The target was a DUF732 domain-containing protein from Mycobacteriaceae. Its binding site was a mostly helical surface on which aromatic side chains lay among small polar residues and several arginines.

Target sequence: MIAVTAPPVARADDASFVDTVHSWGFPQSAPNLVSTAESACYFLRRGRDPQQVLERIERYTRVEADLARQFFTLAIAEFCPQYSGVI

Starting design, a 68-residue minibinder: SDEELERDLRDHFDAMLANARATGDVENARAKGEFFVRFVREIEDLTPRQARILEREARRFARRLRRI

Predicted structure:
């Protein structure tokens, strides 16, 4: 049972985002994680296939697919919520 | 196209610069810029010309960041 019904507030608070992602077990530094999220949004704006962006996040972060998807979902919600429906 | 890439990169770096101005955290912005370049290189199959465009825009960002 997981409470994912409370979407994060649309605040681009880097510290809050990083704290959440670190709690999921991502080992990367704060600027690395924020840049990864912002880069994902960059590629979505360029019209890149969201599945391809997800695969590259997975490769870049070296985490399991489910965790990479969780990261990508949060990144979109925090940094480019206009793309929330693409995945 | 090379022109679309240049425009998109410039827009992205400009947004990063604006954020650095608003927060005052120049070192954080510099680190994020370096990670962005790395991510683009890993996800895009850049031609040599496109790689030069990326490097040029990254240098432009670094110079503008130093003026903050």
């Amino acid at each position: 049972m997981i409470a994912v019904t409370a979407p994060p507030v649309a605040r681009a608070d880097d510290a809050s985002f990083v704290d959440t992602v670190h709690s999921w077990g991502f080992p990367q530094s704060a600027p690395n994680l924020v840049s990864t999220a912002e880069s994902a949004c960059y590629f979505l704006r360029r019209g890149r296939d969201p599945q391809q962006v997800l695969e590259r996040i997975e490769r870049y972060t070296r985490v399991e697919a489910d965790l990479a998807r969780q990261f990508f979902t949060l990144a979109i919600a925090e940094f480019c919520p206009q793309y929330s429906g693409v995945i | 196209s090379d022109e679309e890439l240049e425009r998109d990169l410039r827009d992205h770096f400009d947004a990063m610069l604006a954020n650095a101005r608003a927060t005052g955290d120049v070192e954080n912005a510099r680190a994020k810029g370096e990670f962005f370049v790395r991510f683009v290189r890993e996800i895009e199959d850049l031609t040599p010309r496109q790689a030069r465009i990326l490097e040029r825009e990254a240098r432009r960002f670094a110079r503008r960041l130093r003026r903050i």

All structures and binding effects described here were computed, and none was measured. In the starting model, the binder's first helix rested Asp8, Leu9 and His12 against target Tyr42. Its second helix ran from target Pro31 to target Phe43, and Glu44, in the following loop, paired with target Arg46 and Arg48. Each variant was built from and compared with the parent, the best design at that point.

Combining E4R and I43F gave a large predicted gain. In the second helix, binder Ile43 had touched target Phe43, Val53 and Arg56. The larger phenylalanine also reached the target's Arg48 and Gln52, though a backbone hydrogen bond to that arginine was lost. In the first helix, Glu4 had only grazed target Arg46, whereas Arg4 hydrogen-bonded to its backbone despite their like charges. Either mutation could have been responsible, and both were carried forward.

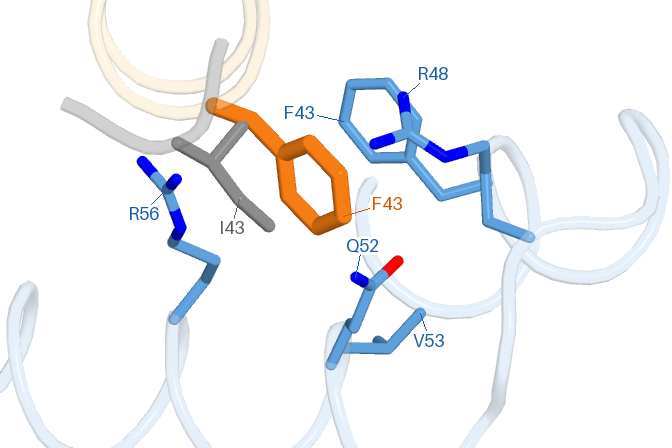
I43F beside target Phe43, Arg48, Gln52, Val53 and Arg56, with the old side chain in gray, the new one in orange and target residues in blue. Each close-up shows one of several predicted models, with close polar atoms joined by dashes; the discussion ignores those that don't recur across predictions.

H12Y with N19M, both in the first helix, produced a large predicted loss. Binder His12 had lain against target Glu38 and Tyr42, but tyrosine kept only the latter contact. Met19 gave up the faint contact of Asn19 with target Arg11. Histidine may suit an acidic neighbor better, although the two mutations were not separated.

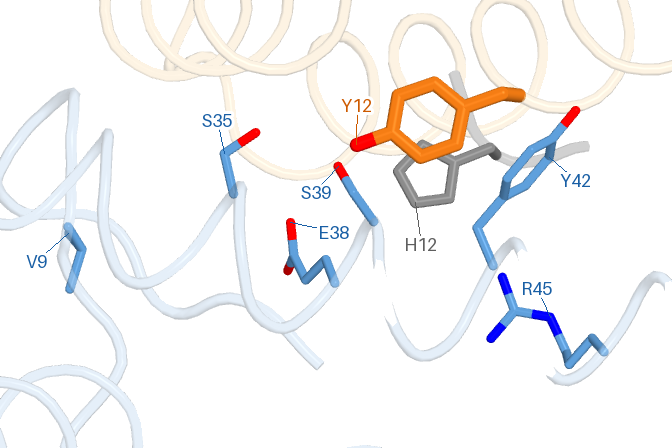
H12Y near target Glu38, Tyr42 and Arg45.

A large predicted loss followed F43Y and E44S, and the variant could not be placed reliably on the target. Serine lacked the charge with which binder Glu44 had engaged target Arg46 and Arg48, while tyrosine added a hydroxyl to a ring that had lain against target Phe43 and Val53. Either change might have disrupted this end of the interface.

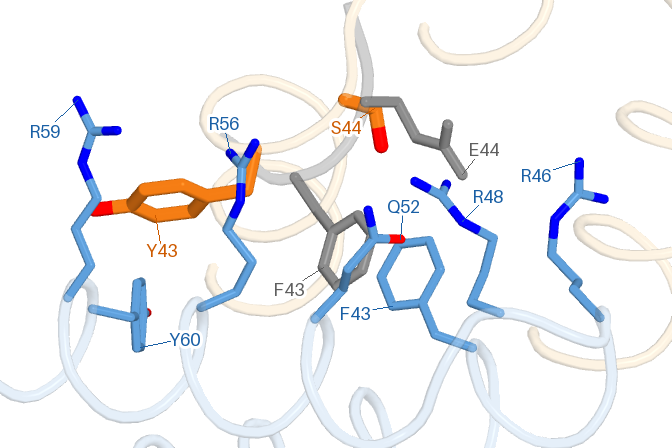
F43Y and E44S, laid onto the parent's pose, with target Phe43, Arg46, Arg48 and Arg56.

The variant carrying F36H and F43L showed a predicted loss. In the second helix, His36 stayed against target Tyr42 and hydrogen-bonded to target Ser39, but lacked the backbone bond that Phe36 had made to target Ser35. The smaller binder Leu43 regained the backbone bond to target Arg48 yet no longer reached target Gln52 or Val53. Reduced packing may have outweighed the new polar contacts, which included a salt bridge from binder Asp25 to target Arg11.

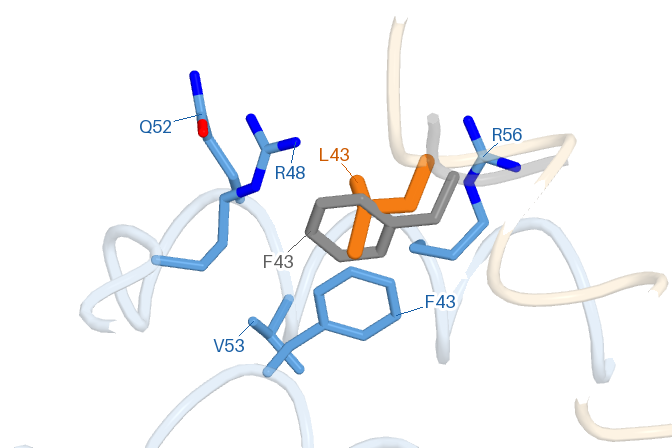
F43L among target Phe43, Arg48, Gln52, Val53 and Arg56.

N28D and V40I, both in the second helix, left predicted binding essentially unchanged. Binder residue 28 only brushed target Pro31 in either form. Ile40, a carbon larger than valine, added target Tyr42 to the existing contact with target Phe43, and binder Lys32 switched its salt bridge from target Glu38 to Asp14. The parent was retained.

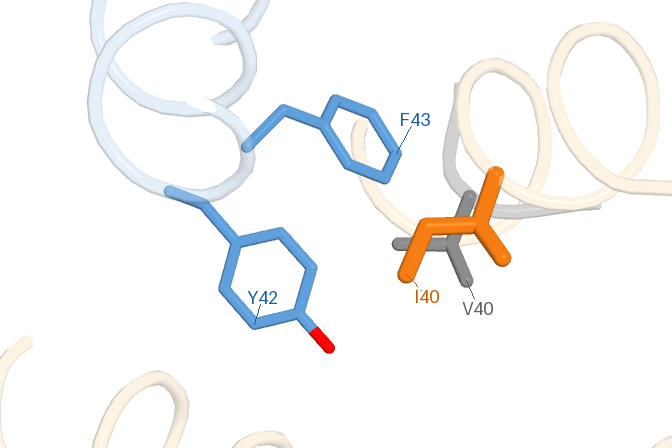
V40I beside target Tyr42 and Phe43.

On its own, E44Y caused a large predicted loss. No dependable binding arrangement emerged for this variant. The binder's loop glutamate had touched target Phe43 and formed salt bridges with target Arg46 and Arg48, and a bulky, neutral ring apparently could not substitute for that carboxylate.

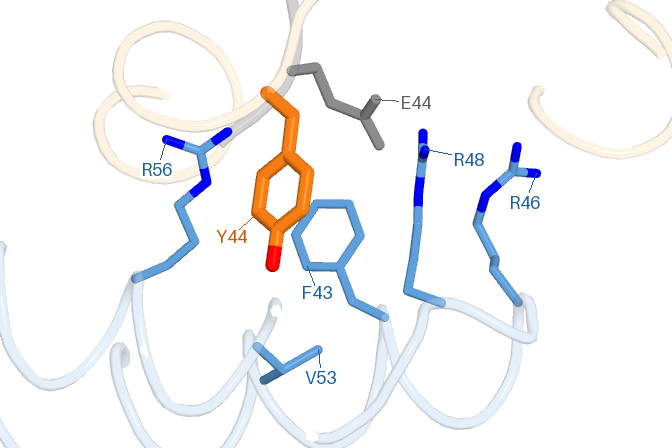
E44Y with target Phe43, Arg46 and Arg48.

Pairing F39V with V40L in the second helix led to a large predicted loss. Val39 kept the contacts of Phe39 with target Ser39, Phe43 and Tyr60 but not Thr36, while Leu40 added target Tyr42. Nearby, binder Phe43 lost its packing against target Arg48 and Gln52. Shrinking one side chain while enlarging its neighbor may have changed how the helix sat.

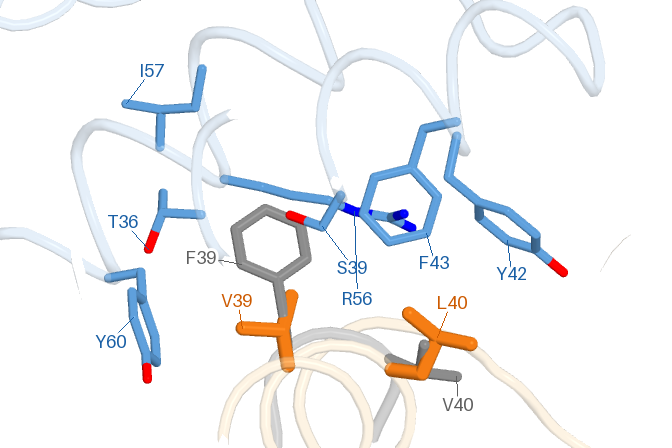
F39V and V40L facing target Thr36, Ser39, Tyr42, Phe43 and Tyr60.

N19Q together with F43M yielded a predicted gain. Gln19, one methylene longer than asparagine, settled against target Arg11 and hydrogen-bonded to target Asp14. Binder Met43 kept all the packing partners of the phenylalanine and restored the backbone hydrogen bond to target Arg48, perhaps because its flexible chain could follow the surface more easily. This double variant became the parent.

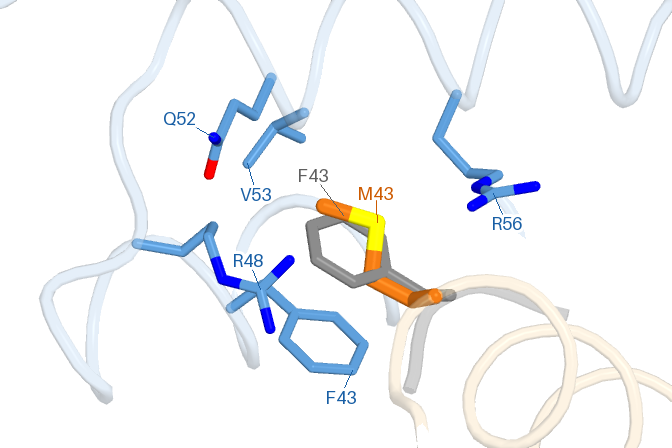
F43M among target Phe43, Arg48, Gln52, Val53 and Arg56.

The single mutation F36Y resulted in a large predicted loss, leaving the binder's placement uncertain. Binder Phe36 had lain against target Tyr42, with a backbone hydrogen bond to target Ser35. Tyrosine adds only a hydroxyl, so the position probably lacked either room or a polar partner for that group.

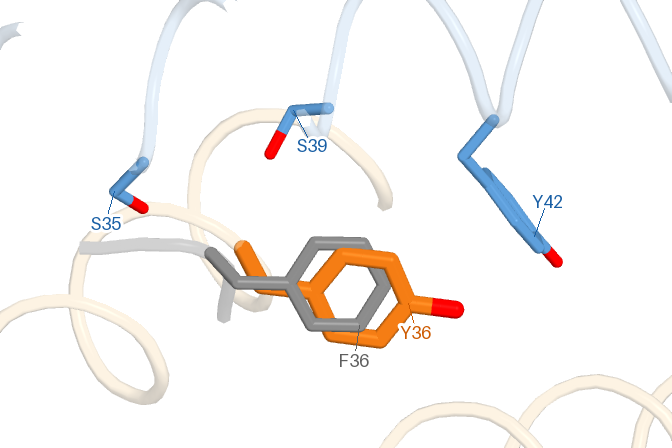
F36Y near target Ser35, Ser39 and Tyr42.

With F35L and E44Y, the predicted loss was large, and the complex could not be modelled with confidence. Leucine replaced a second-helix ring that had covered target Pro31 and Asn32. Because E44Y alone had done similar damage in an earlier parent, removal of the binder's salt bridges could have sufficed, and the effect of Leu35 remained unknown.

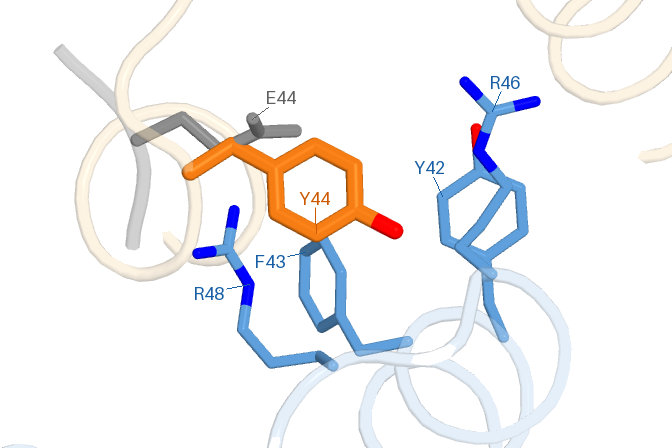
E44Y with target Tyr42, Phe43, Arg46 and Arg48.

Q19I made no appreciable difference to predicted binding and was not adopted. Binder Gln19 had contacted target Arg11 and Asp14, whereas isoleucine found no lasting partner. Those contacts therefore seemed dispensable, which hinted, without proving, that Met43 had contributed more to the earlier gain.

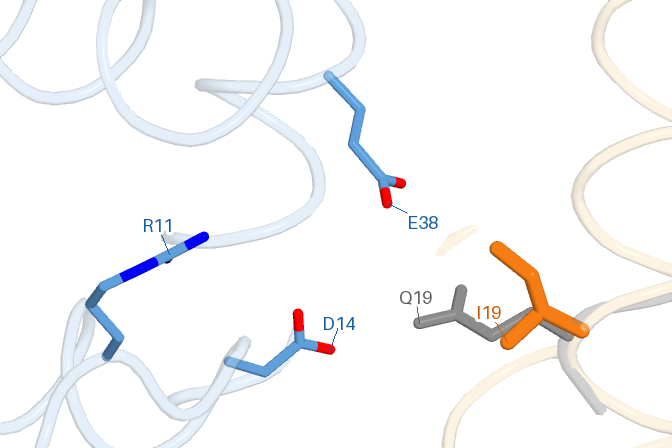
Q19I near target Arg11, Asp14 and Glu38.

T23N plus F35R incurred a large predicted loss. In the first helix, residue 23 shifted from target Arg11 to Val9. Binder Arg35 kept the phenylalanine's contact with target Asn32 but not with Pro31, which also lost binder Ala31. A charged chain was plausibly a poorer cover for proline than an aromatic ring, though T23N may have shared in the effect.

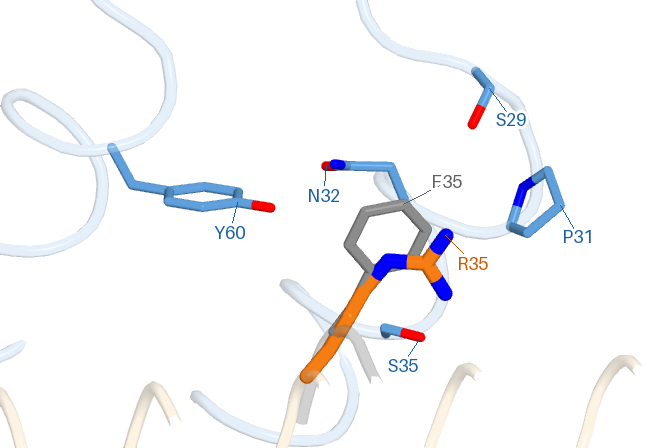
F35R beside target Pro31, Asn32 and Ser35.

Introducing K32M and M43L brought a large predicted loss. In the second helix, Lys32 had lain along target Pro31, Val34 and Ser35 and formed a salt bridge with target Glu38. The uncharged methionine retained only packing against target Ser35. Binder Leu43 again fell short of target Gln52 and Val53, so both positions lost contacts.

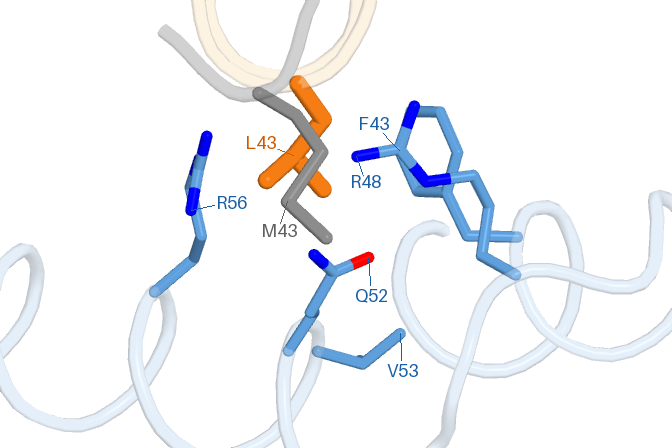
M43L among target Phe43, Arg48, Gln52, Val53 and Arg56.

R38H, in the second helix, registered a predicted loss. Both side chains touched target Tyr60, so the local contact did not explain the result. The effect may have been indirect, since binder Met43 parted from target Gln52 and binder Phe36 lost its backbone bond to target Ser35.

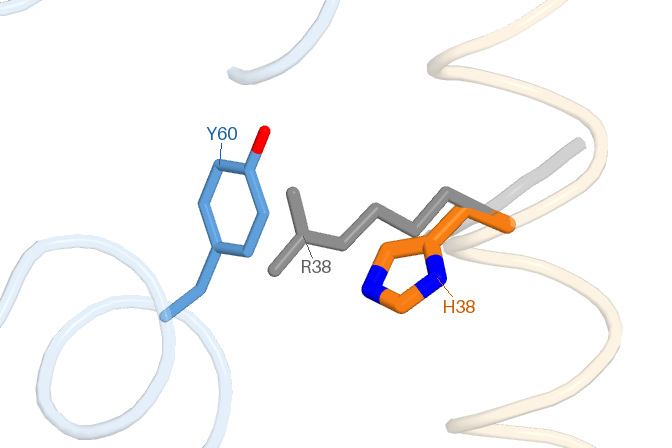
R38H beside target Tyr60.

For F35R with M43D, the outcome was a large predicted loss. Binder Arg35 touched target Asn32 and Ser35 but again missed Pro31. Asp43 only skimmed the patch that methionine had covered, and binder Val40 lost contact with target Phe43. Despite the nearby target arginines, aspartate was probably too short and polar for this spot, although its effect was not isolated.

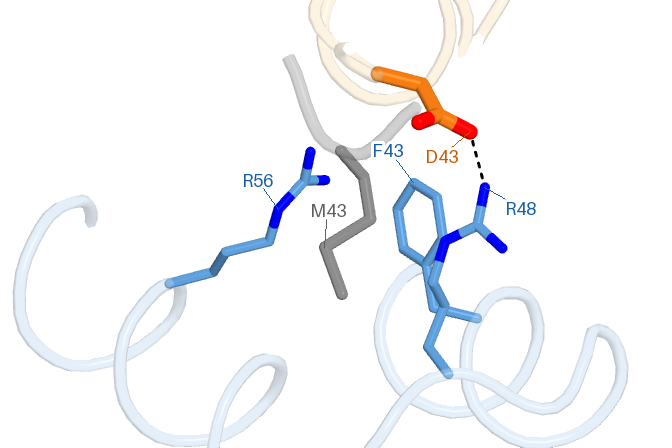
M43D with target Phe43, Arg48 and Arg56, with the old binder laid onto the new pose.

F39H delivered a predicted gain and was kept. Binder Phe39 had packed against target Ser39, Phe43, Arg56 and Tyr60. Histidine preserved most of that packing and added hydrogen bonds to target Thr36 and Arg56, suggesting that a polar ring better matched these mixed surroundings. Binder Lys32 also acquired a salt bridge with target Asp14.

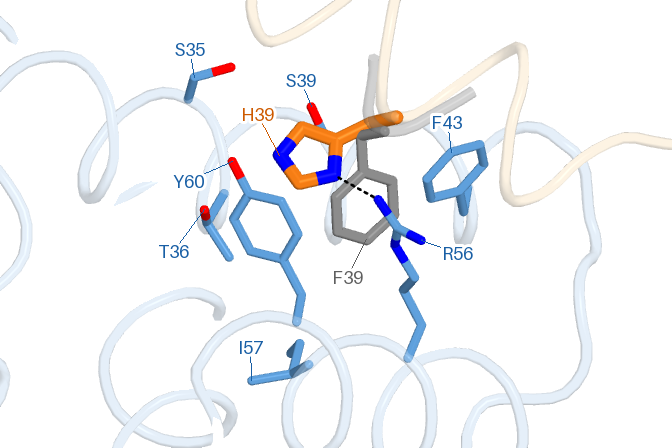
F39H among target Thr36, Ser39, Phe43, Arg56 and Tyr60.

This variant was the best overall. It differed from the starting design by E4R, N19Q, F39H and I43M, which together gave a large predicted gain and a confidently modelled interface.

Final sequence: SDERLERDLRDHFDAMLAQARATGDVENARAKGEFFVRHVREMEDLTPRQARILEREARRFARRLRRI

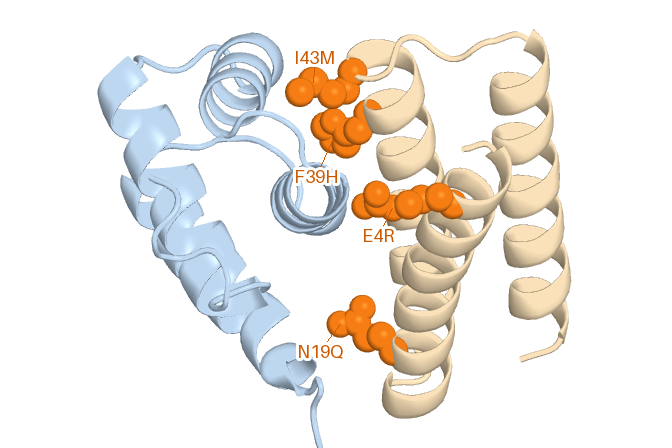
The whole final complex, with the target in pale blue, the binder in pale orange and the side chains changed from the start as orange spheres.

Taken together, the predictions favored a binder that covered target Tyr42 and Phe43 with nonpolar side chains and matched the charges around them. The clearest evidence came from single mutations in the binder, which favored phenylalanine over tyrosine at 36, arginine over histidine at 38, a hydrogen-bonding histidine over phenylalanine at 39, and glutamate over tyrosine at 44, facing target Arg46 and Arg48. Paired mutations pointed less firmly to methionine or phenylalanine at 43, reaching target Gln52 and Val53, along with binder Lys32 near the target's acidic residues, Phe35 over its Pro31 and His12 beside its Glu38. Binder position 19 accepted either glutamine or isoleucine. The changes to avoid, on these predictions, were removing the charge at 44, adding a hydroxyl at 36 and, more tentatively, neutralizing 32, replacing the ring at 35 or 39, or placing leucine or aspartate at 43.